# Tuning a minibinder against a streptococcal minor capsid protein

Target, from the Streptococcus minor capsid protein: MIDKRMLVDTAIIKKRIGIDEWGKETFGGDLYIDPCRFDESTSHVQSQKSGKSKNRTDQFAGVLYIDTDYCNFEIDRSYIDGKLIVDNQEYIIVKIIPNRHPISKRILTYEIEVI

Starting minibinder, 83 residues: SSLADARAAKEAGLTALDTGSLEAAKKVAEKIKDPKVREKIIENLKLGIANYEKIRKREPPLRELNLERYKIAFADELFRIAQ

Backbone model:
Amino acid sequence: MIDKRMLVDTAIIKKRIGIDEWGKETFGGDLYIDPCRFDESTSHVQSQKSGKSKNRTDQFAGVLYIDTDYCNFEIDRSYIDGKLIVDNQEYIIVKIIPNRHPISKRILTYEIEVI
Amino acid sequence: SSLADARAAKEAGLTALDTGSLEAAKKVAEKIKDPKVREKIIENLKLGIANYEKIRKREPPLRELNLERYKIAFADELFRIAQ
């Protein structure tokens, strides 16, 4: 069993469900992920500090790590373009990577990349 | 099979990933009395080492967490297979 002290964060992820009458995106399908871990990208932080415009499609703000021993939700592609709320900040979900056990093929972790 | 074989399989899995040595892990796997179980465990040791090396090559922010998670899952799966 992984040491829970490595999982120091709490996050909420939301699915984009539509657009309201004012053209504003609406979200729902909230999943409360406790515990988890959010690691901010070093490349993203340095780009923001330099003040220079970055037009690189492979950059992301961070990665949310979810261990399926502590999370019984299935997190699929429907959460792409959804919202991540962690550390009092909001992010857009752009990629969901399931990591599978080589023998059982069970999903062990999710890595959720955000901008 | 037996609980003793399951414990030996788990120990072999931990040895494989802690050392990166298939030969060291195979020596531990010799404790497994059931030859069909022992053969199956040895094949999985090969796969486990190869996939562990793939995880080691990932970007640092998640590498150590993924290595730890994989090691625990791998050793527990070998225990379950041998039980």
């Amino acid at each position: 069993m992984i040491d829970k002290r490595m999982l120091v964060d709490t996050a909420i992820i939301k699915k984009r469900i539509g657009i309201d009458e004012w053209g504003k995106e609406t979200f729902g399908g909230d999943l409360y992920i406790d515990p988890c871990r959010f690691d901010e990208s070093t490349s993203h932080v340095q780009s923001q500090k330099s003040g220079k415009s970055k037009n690189r499609t492979d950059q992301f703000a961070g990665v949310l790590y979810i261990d399926t021993d502590y999370c019984n939700f299935e997190i699929d592609r429907s959460y792409i373009d959804g919202k991540l709320i962690v550390d009092n900040q909001e992010y857009i979900i752009v990629k969901i990577i399931p990591n599978r056990h080589p023998i059982s093929k069970r999903i062990l972790t999710y890595e959720i990349e955000v901008i | 099979s037996s609980l003793a074989d399951a414990r030996a399989a788990k120990e072999a899995g931990l040895t494989a990933l802690d050392t990166g040595s298939l030969e060291a892990a195979k020596k531990v796997a010799e404790k497994i009395k059931d030859p069909k179980v022992r053969e199956k465990i040895i094949e999985n040791l090969k796969l486990g080492i190869a996939n562990y090396e793939k995880i080691r090559k990932r970007e640092p922010p998640l590498r150590e967490l993924n290595l730890e998670r994989y090691k625990i899952a791998f050793a527990d799966e070998l225990f379950r297979i041998a039980q």

The target site combines a strand surface, including Arg37, Asp39, Val63, Tyr65, Asp67 and Glu111, with the N-terminal residues Met1, Ile2 and Met6 and a loop carrying His101, Pro102 and Ile103. All structures and effects described here are computed, not measured.

Each candidate is compared with the baseline, the best design so far. At first this is the starting binder, which cannot be placed reliably on the target.

## The binder's fourth helix

What happens when R69W trades a positive charge in helix 4 for a bulky aromatic group?

Prediction: Predicted affinity falls, and Arg69 stays. Neither version has a dependable pose, so contacts cannot explain the difference.

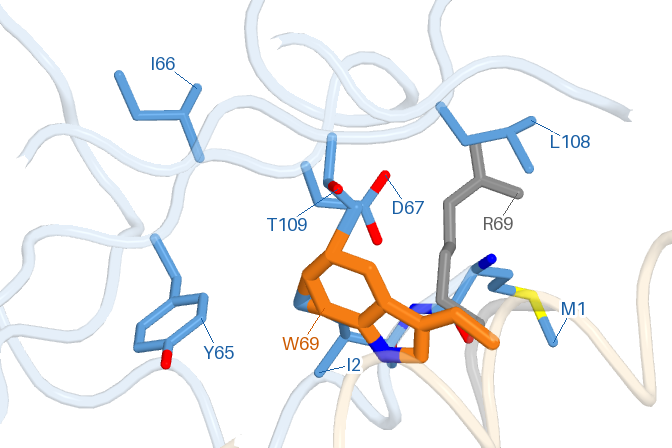
R69W, with the old side chain gray, the new one orange, and target residues including Ile2, Asp67 and Leu108 blue. Here and below, any dashes link polar atoms that lie close in one sampled model; some don't hold up in repeat predictions, and the text doesn't count them.

How does A73Q, a longer, polar side chain in the same helix, compare?

Prediction: The edit is expected to reduce affinity and is dropped. Glutamine needs more room than alanine, but with the pose unresolved, crowding is only a possibility.

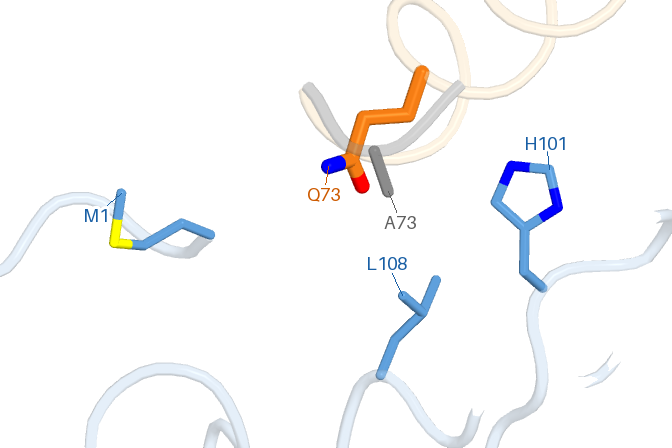
A73Q with target Met1, His101 and Leu108.

What follows when L65H puts a polar ring in place of a helix 4 leucine?

Prediction: Predicted affinity declines, so Leu65 remains. Lost hydrophobic character might matter, though the binder's placement is too uncertain to tell.

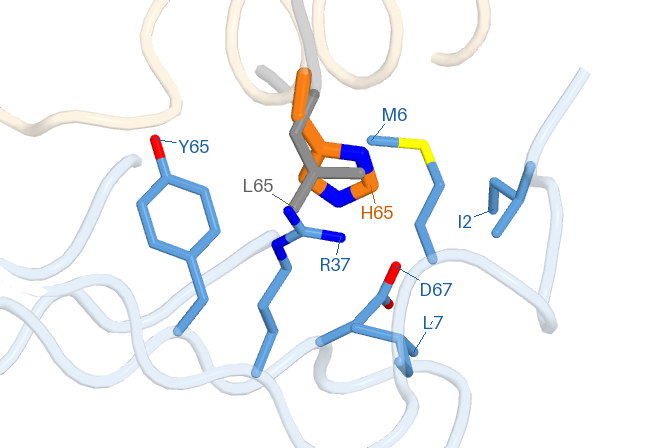
L65H with target Met6, Arg37 and Tyr65.

## The binder's third helix and connecting loop

Does L62M, in the loop before helix 4, make a difference?

Prediction: Expected affinity is about the same, and the baseline stands. Methionine is more flexible than leucine but similarly nonpolar, and neither yields a clear pose.

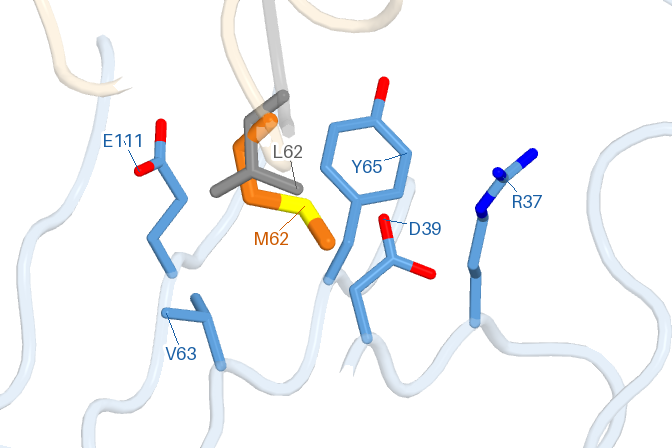
L62M with target Arg37, Val63 and Tyr65.

What does N44L do by replacing an amide in helix 3 with a hydrocarbon?

Prediction: Predicted affinity hardly moves, and the edit is left out. There are still no trustworthy contacts to compare.

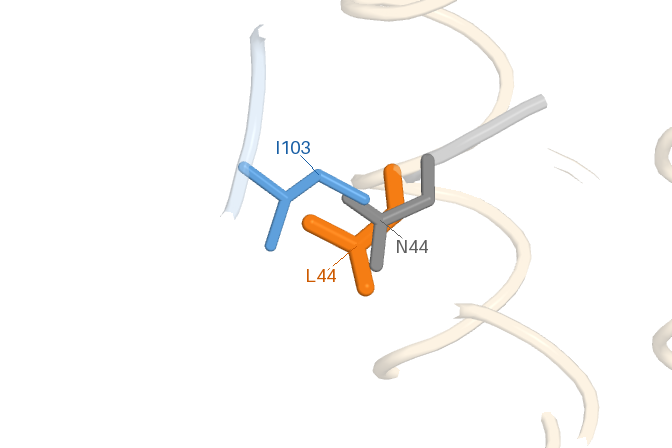
N44L with target Ile103.

How does the loop respond to the aromatic ring of L62F?

Prediction: Predicted affinity rises, and this candidate becomes the baseline. The binder now takes a well-defined pose, with Phe62 against target Arg37, Asp39, Val63, Tyr65 and Glu111. A flat ring plausibly covers this strand surface, including the carbon stems of its charged residues, better than leucine or methionine.

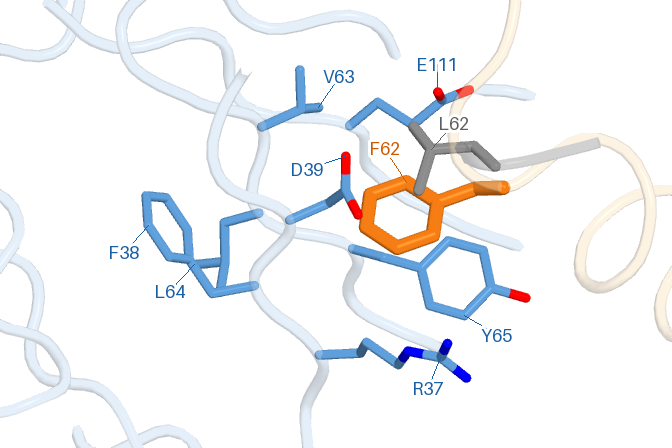
L62F with target Arg37, Asp39, Val63, Tyr65 and Glu111.

With Phe62 in place, what is the effect of N44Y in helix 3?

Prediction: It is expected to enhance affinity greatly and is carried forward. Both asparagine and tyrosine rest against target Ile103, so no new partner explains the gain. The larger ring may bury more of that hydrophobic side chain. Leucine was tried only before the pose was defined, making it an imperfect comparison.

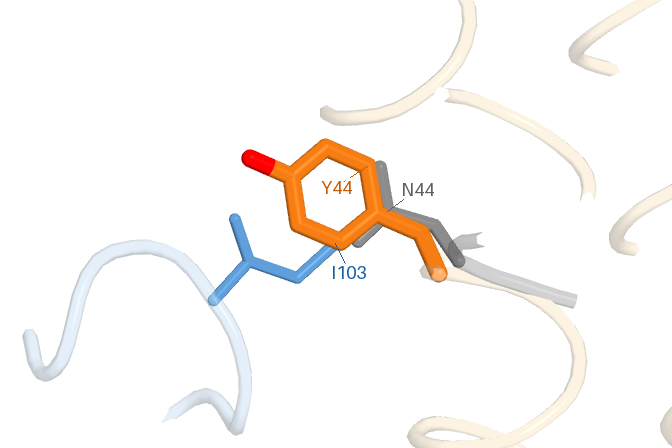
N44Y with target Ile103.

## Polar and nonpolar positions along the helices

What comes of N66S, which shortens a polar side chain in helix 4?

Prediction: Predicted affinity falls sharply, and the edit is rejected. Serine keeps asparagine's hydrogen bonds to target Thr109 and Glu111, but the surroundings shift. Binder Arg58 loses its salt bridge to target Glu111, and binder Leu47 and Pro61 leave target Pro102 and Asp39, respectively. New packing by binder Pro60, Phe62 and Arg63 apparently fails to compensate.

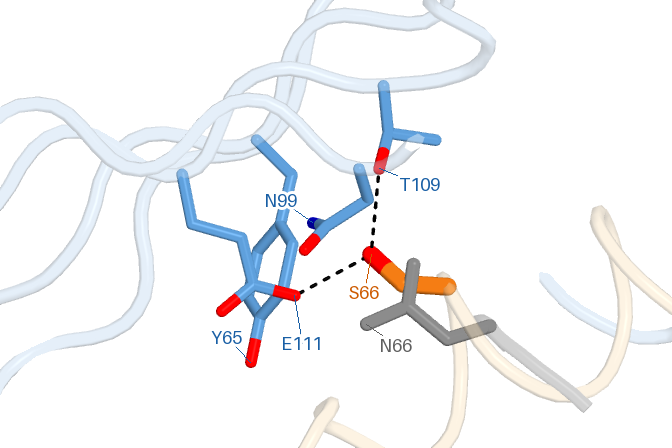
N66S with target Tyr65, Asn99, Thr109 and Glu111.

Does trimming a helix 3 side chain through L47V matter?

Prediction: Modelled affinity is essentially unchanged, so Leu47 stays. Valine still reaches target Pro102, suggesting that either nonpolar residue serves. Binder Ile81 loses contact with target Ile103 at little apparent cost.

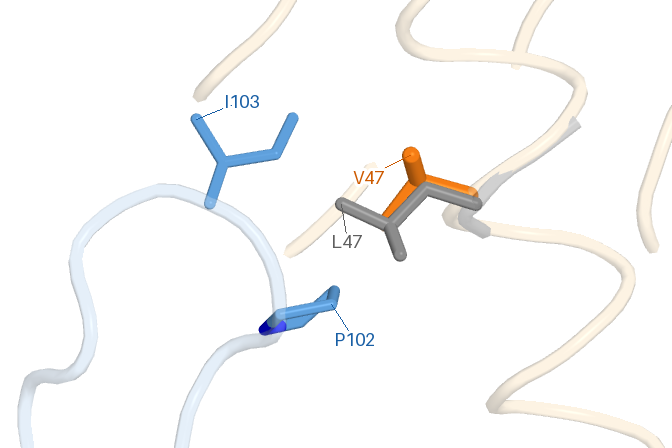
L47V with target Pro102 and Ile103.

What if I72E introduces a negative charge into helix 4?

Prediction: A large fall in predicted affinity keeps Ile72 in the baseline. Isoleucine lies against target Met1 and Ile2. Glutamate still touches Met1 and hydrogen-bonds to its backbone, but gives up Ile2. Binder Arg69 also gains Met1, while binder Leu47 and Leu65 lose target Pro102 and Arg37, respectively. The hydrogen bond probably cannot repay the lost packing and the cost of drawing a charge out of water.

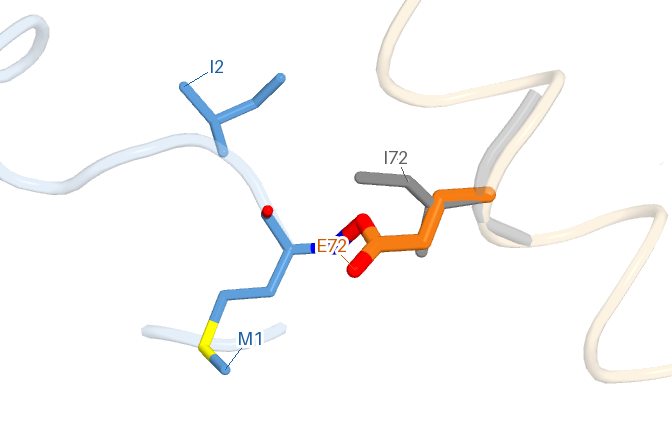
I72E with target Met1 and Ile2.

## Facing the target's strands

How does F62V, a small branched residue in the binder loop, fare?

Prediction: It is expected to reduce affinity severely and is discarded. Phenylalanine covers target Arg37, Asp39, Val63 and Tyr65, whereas the valine candidate has no reliable placement. Like leucine and methionine, valine may lack the flat face that suits this patch.

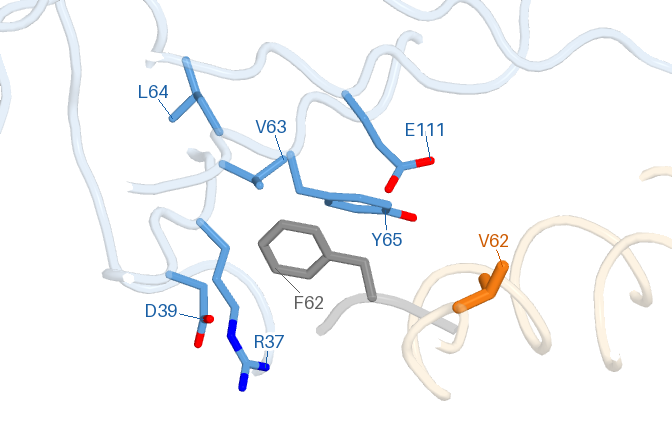
F62V laid onto the earlier design's pose, with target Arg37, Asp39, Val63 and Tyr65.

What results when A73N adds an amide to helix 4?

Prediction: Predicted affinity drops steeply, and Ala73 is retained. Alanine sits against target Leu108 while its backbone hydrogen-bonds to target His101. With asparagine the pose becomes uncertain. Since glutamine also does poorly, this close approach seems to leave little room for a larger, polar group.

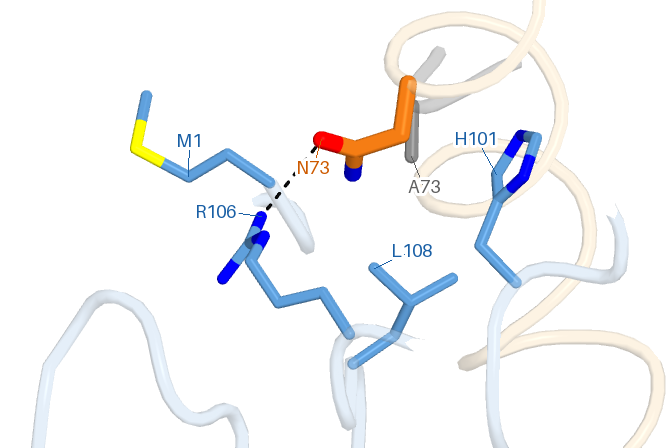
A73N with target Met1, His101, Arg106 and Leu108.

Where does R69H, a shorter and mostly neutral side chain in helix 4, rank?

Prediction: Predicted affinity falls far below the baseline, which keeps Arg69. Arginine forms salt bridges with target Asp67 and Asp69 and lies along target Ile2, Leu108 and Thr109, despite the like charge of target Arg106 nearby. Histidine leaves the pose unresolved. Neither it nor tryptophan offers a long stem with a positive tip, which likely explains both results.

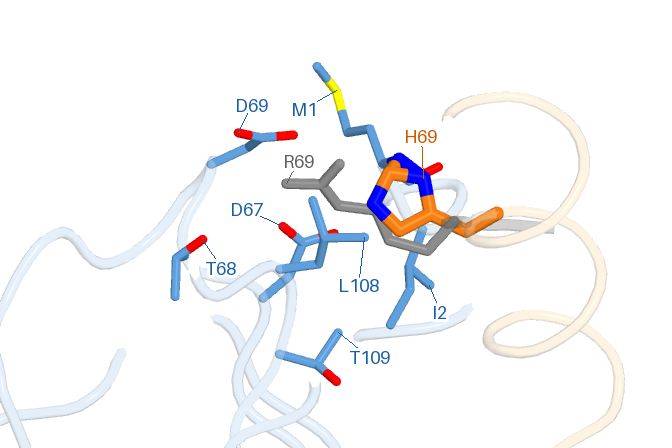
R69H with target Ile2, Asp67, Asp69 and Leu108.

What happens when N66I makes this helix 4 position nonpolar?

Prediction: The edit is expected to enhance affinity and joins the baseline. Hydrogen bonds to target Thr109 and Glu111 give way to packing against target Tyr65, Asn99 and Glu111. Binder Phe62 gains target Phe38 and binder Phe74 gains target Pro102, while binder Pro61 and Leu65 lose target Asp39 and Arg37, respectively. A snug nonpolar fit may be worth more here than hydrogen bonds that water could also supply.

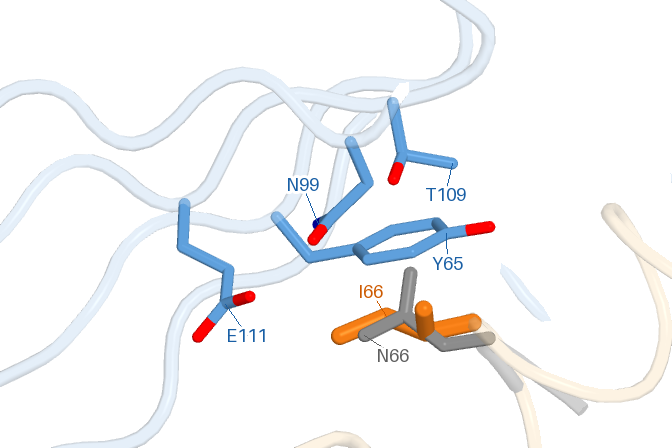
N66I with target Tyr65, Asn99, Thr109 and Glu111.

And if I66Y places an aromatic ring at the same position?

Prediction: Predicted affinity falls heavily, so Ile66 stays. Tyrosine keeps target Asn99, reaches target Leu108 and hydrogen-bonds to the backbone of target Arg100, but abandons Tyr65 and Glu111. The binder loop's contacts rearrange, and binder Phe74 loses target Pro102. Together with the serine result, this suggests a space suited to a medium-sized residue.

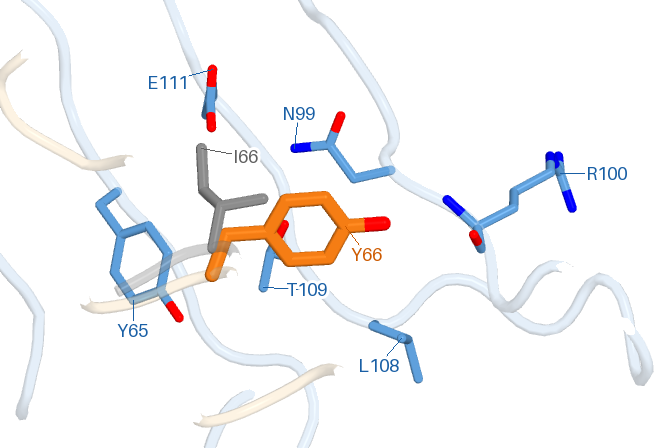
I66Y with target Tyr65, Asn99, Arg100 and Leu108.

## The binder loop and its flanking helices

Does L47V in helix 3 behave differently in a baseline containing Ile66?

Prediction: Expected affinity again holds about level, and leucine is kept. Both side chains touch target Pro102, so leucine's extra carbon appears to add little.

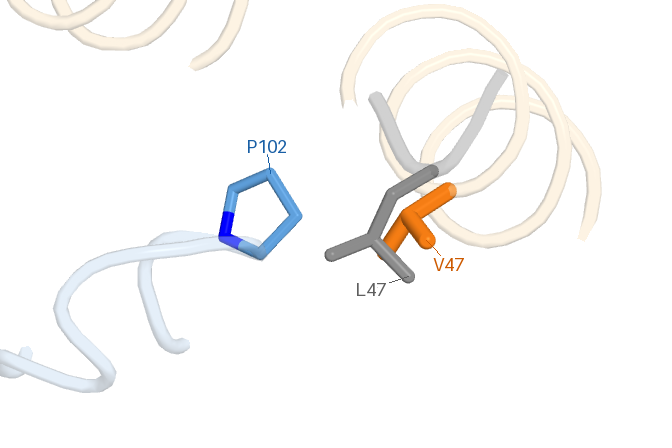
L47V with target Pro102.

What does F62H, a smaller and more polar ring in the loop, bring?

Prediction: Predicted affinity stays roughly the same, and Phe62 remains. Histidine preserves packing with target Arg37, Asp39, Val63 and Tyr65, losing Phe38 but adding a hydrogen bond to Asp39. This supports the inference that ring shape matters more here than hydrophobicity alone.

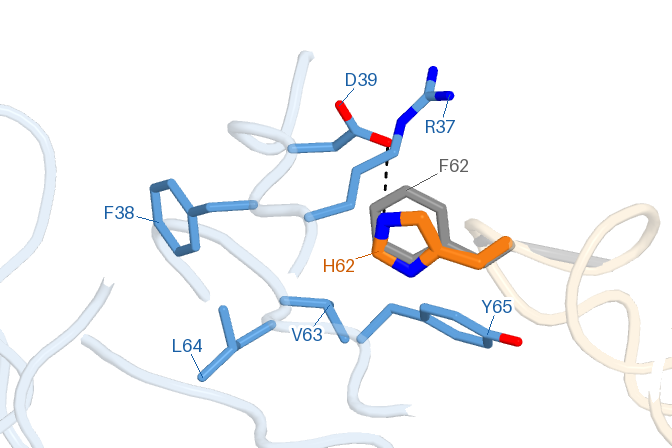
F62H with target Arg37, Phe38, Asp39, Val63 and Tyr65.

How does L65I, which moves a side-chain branch in helix 4, compare?

Prediction: It is expected to reduce affinity greatly and is not adopted. Leucine nestles against target Met6 and Tyr65, while the isoleucine candidate cannot be positioned with confidence. Branching nearer the backbone may spoil the fit. Histidine's poor showing is also consistent with a need for leucine's shape.

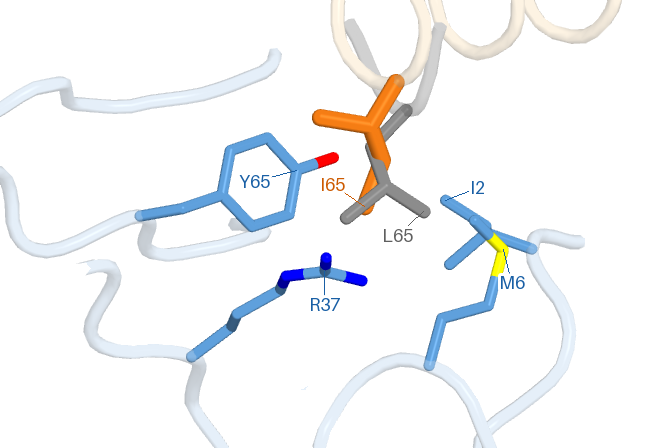
L65I with target Ile2, Met6, Arg37 and Tyr65.

## The whole interface

The best design overall carries N44Y + L62F + N66I. Its predicted affinity is far above that of the start, and its interface is modelled with confidence.

Final sequence: SSLADARAAKEAGLTALDTGSLEAAKKVAEKIKDPKVREKIIEYLKLGIANYEKIRKREPPFRELILERYKIAFADELFRIAQ

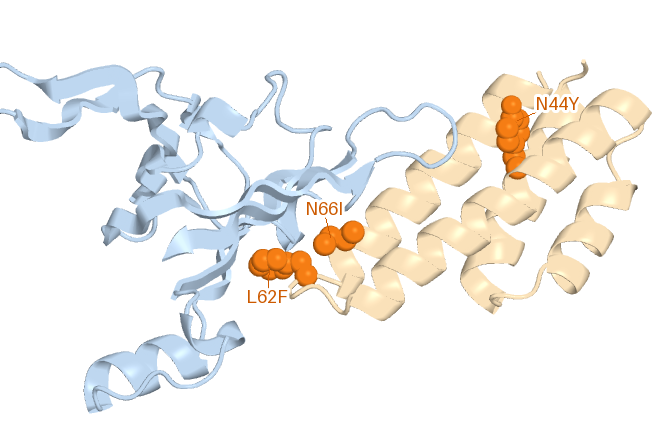
The final complex, with the target pale blue, the binder pale orange and the side chains that differ from the start as orange spheres.

On the target's strands, the predictions favor a ring at binder position 62, either phenylalanine or histidine, with leucine at 65 and a medium-sized nonpolar residue such as isoleucine at 66. Binder Arg69 supplies reach and charge for target Asp67 and Asp69.

At the target's loop, they favor binder Tyr44 against Ile103 and a small Ala73 beside His101, while position 47 accepts leucine or valine. The target's N-terminus is better matched by a hydrophobic binder Ile72 than by a charge.

The predictions argue against nonaromatic residues at binder position 62, histidine or isoleucine at 65, serine or tyrosine at 66, rings at 69, glutamate at 72 and amides at 73. None of the edits that give a side chain a new hydrogen bond raises predicted affinity, so shape and packing appear to deserve attention first.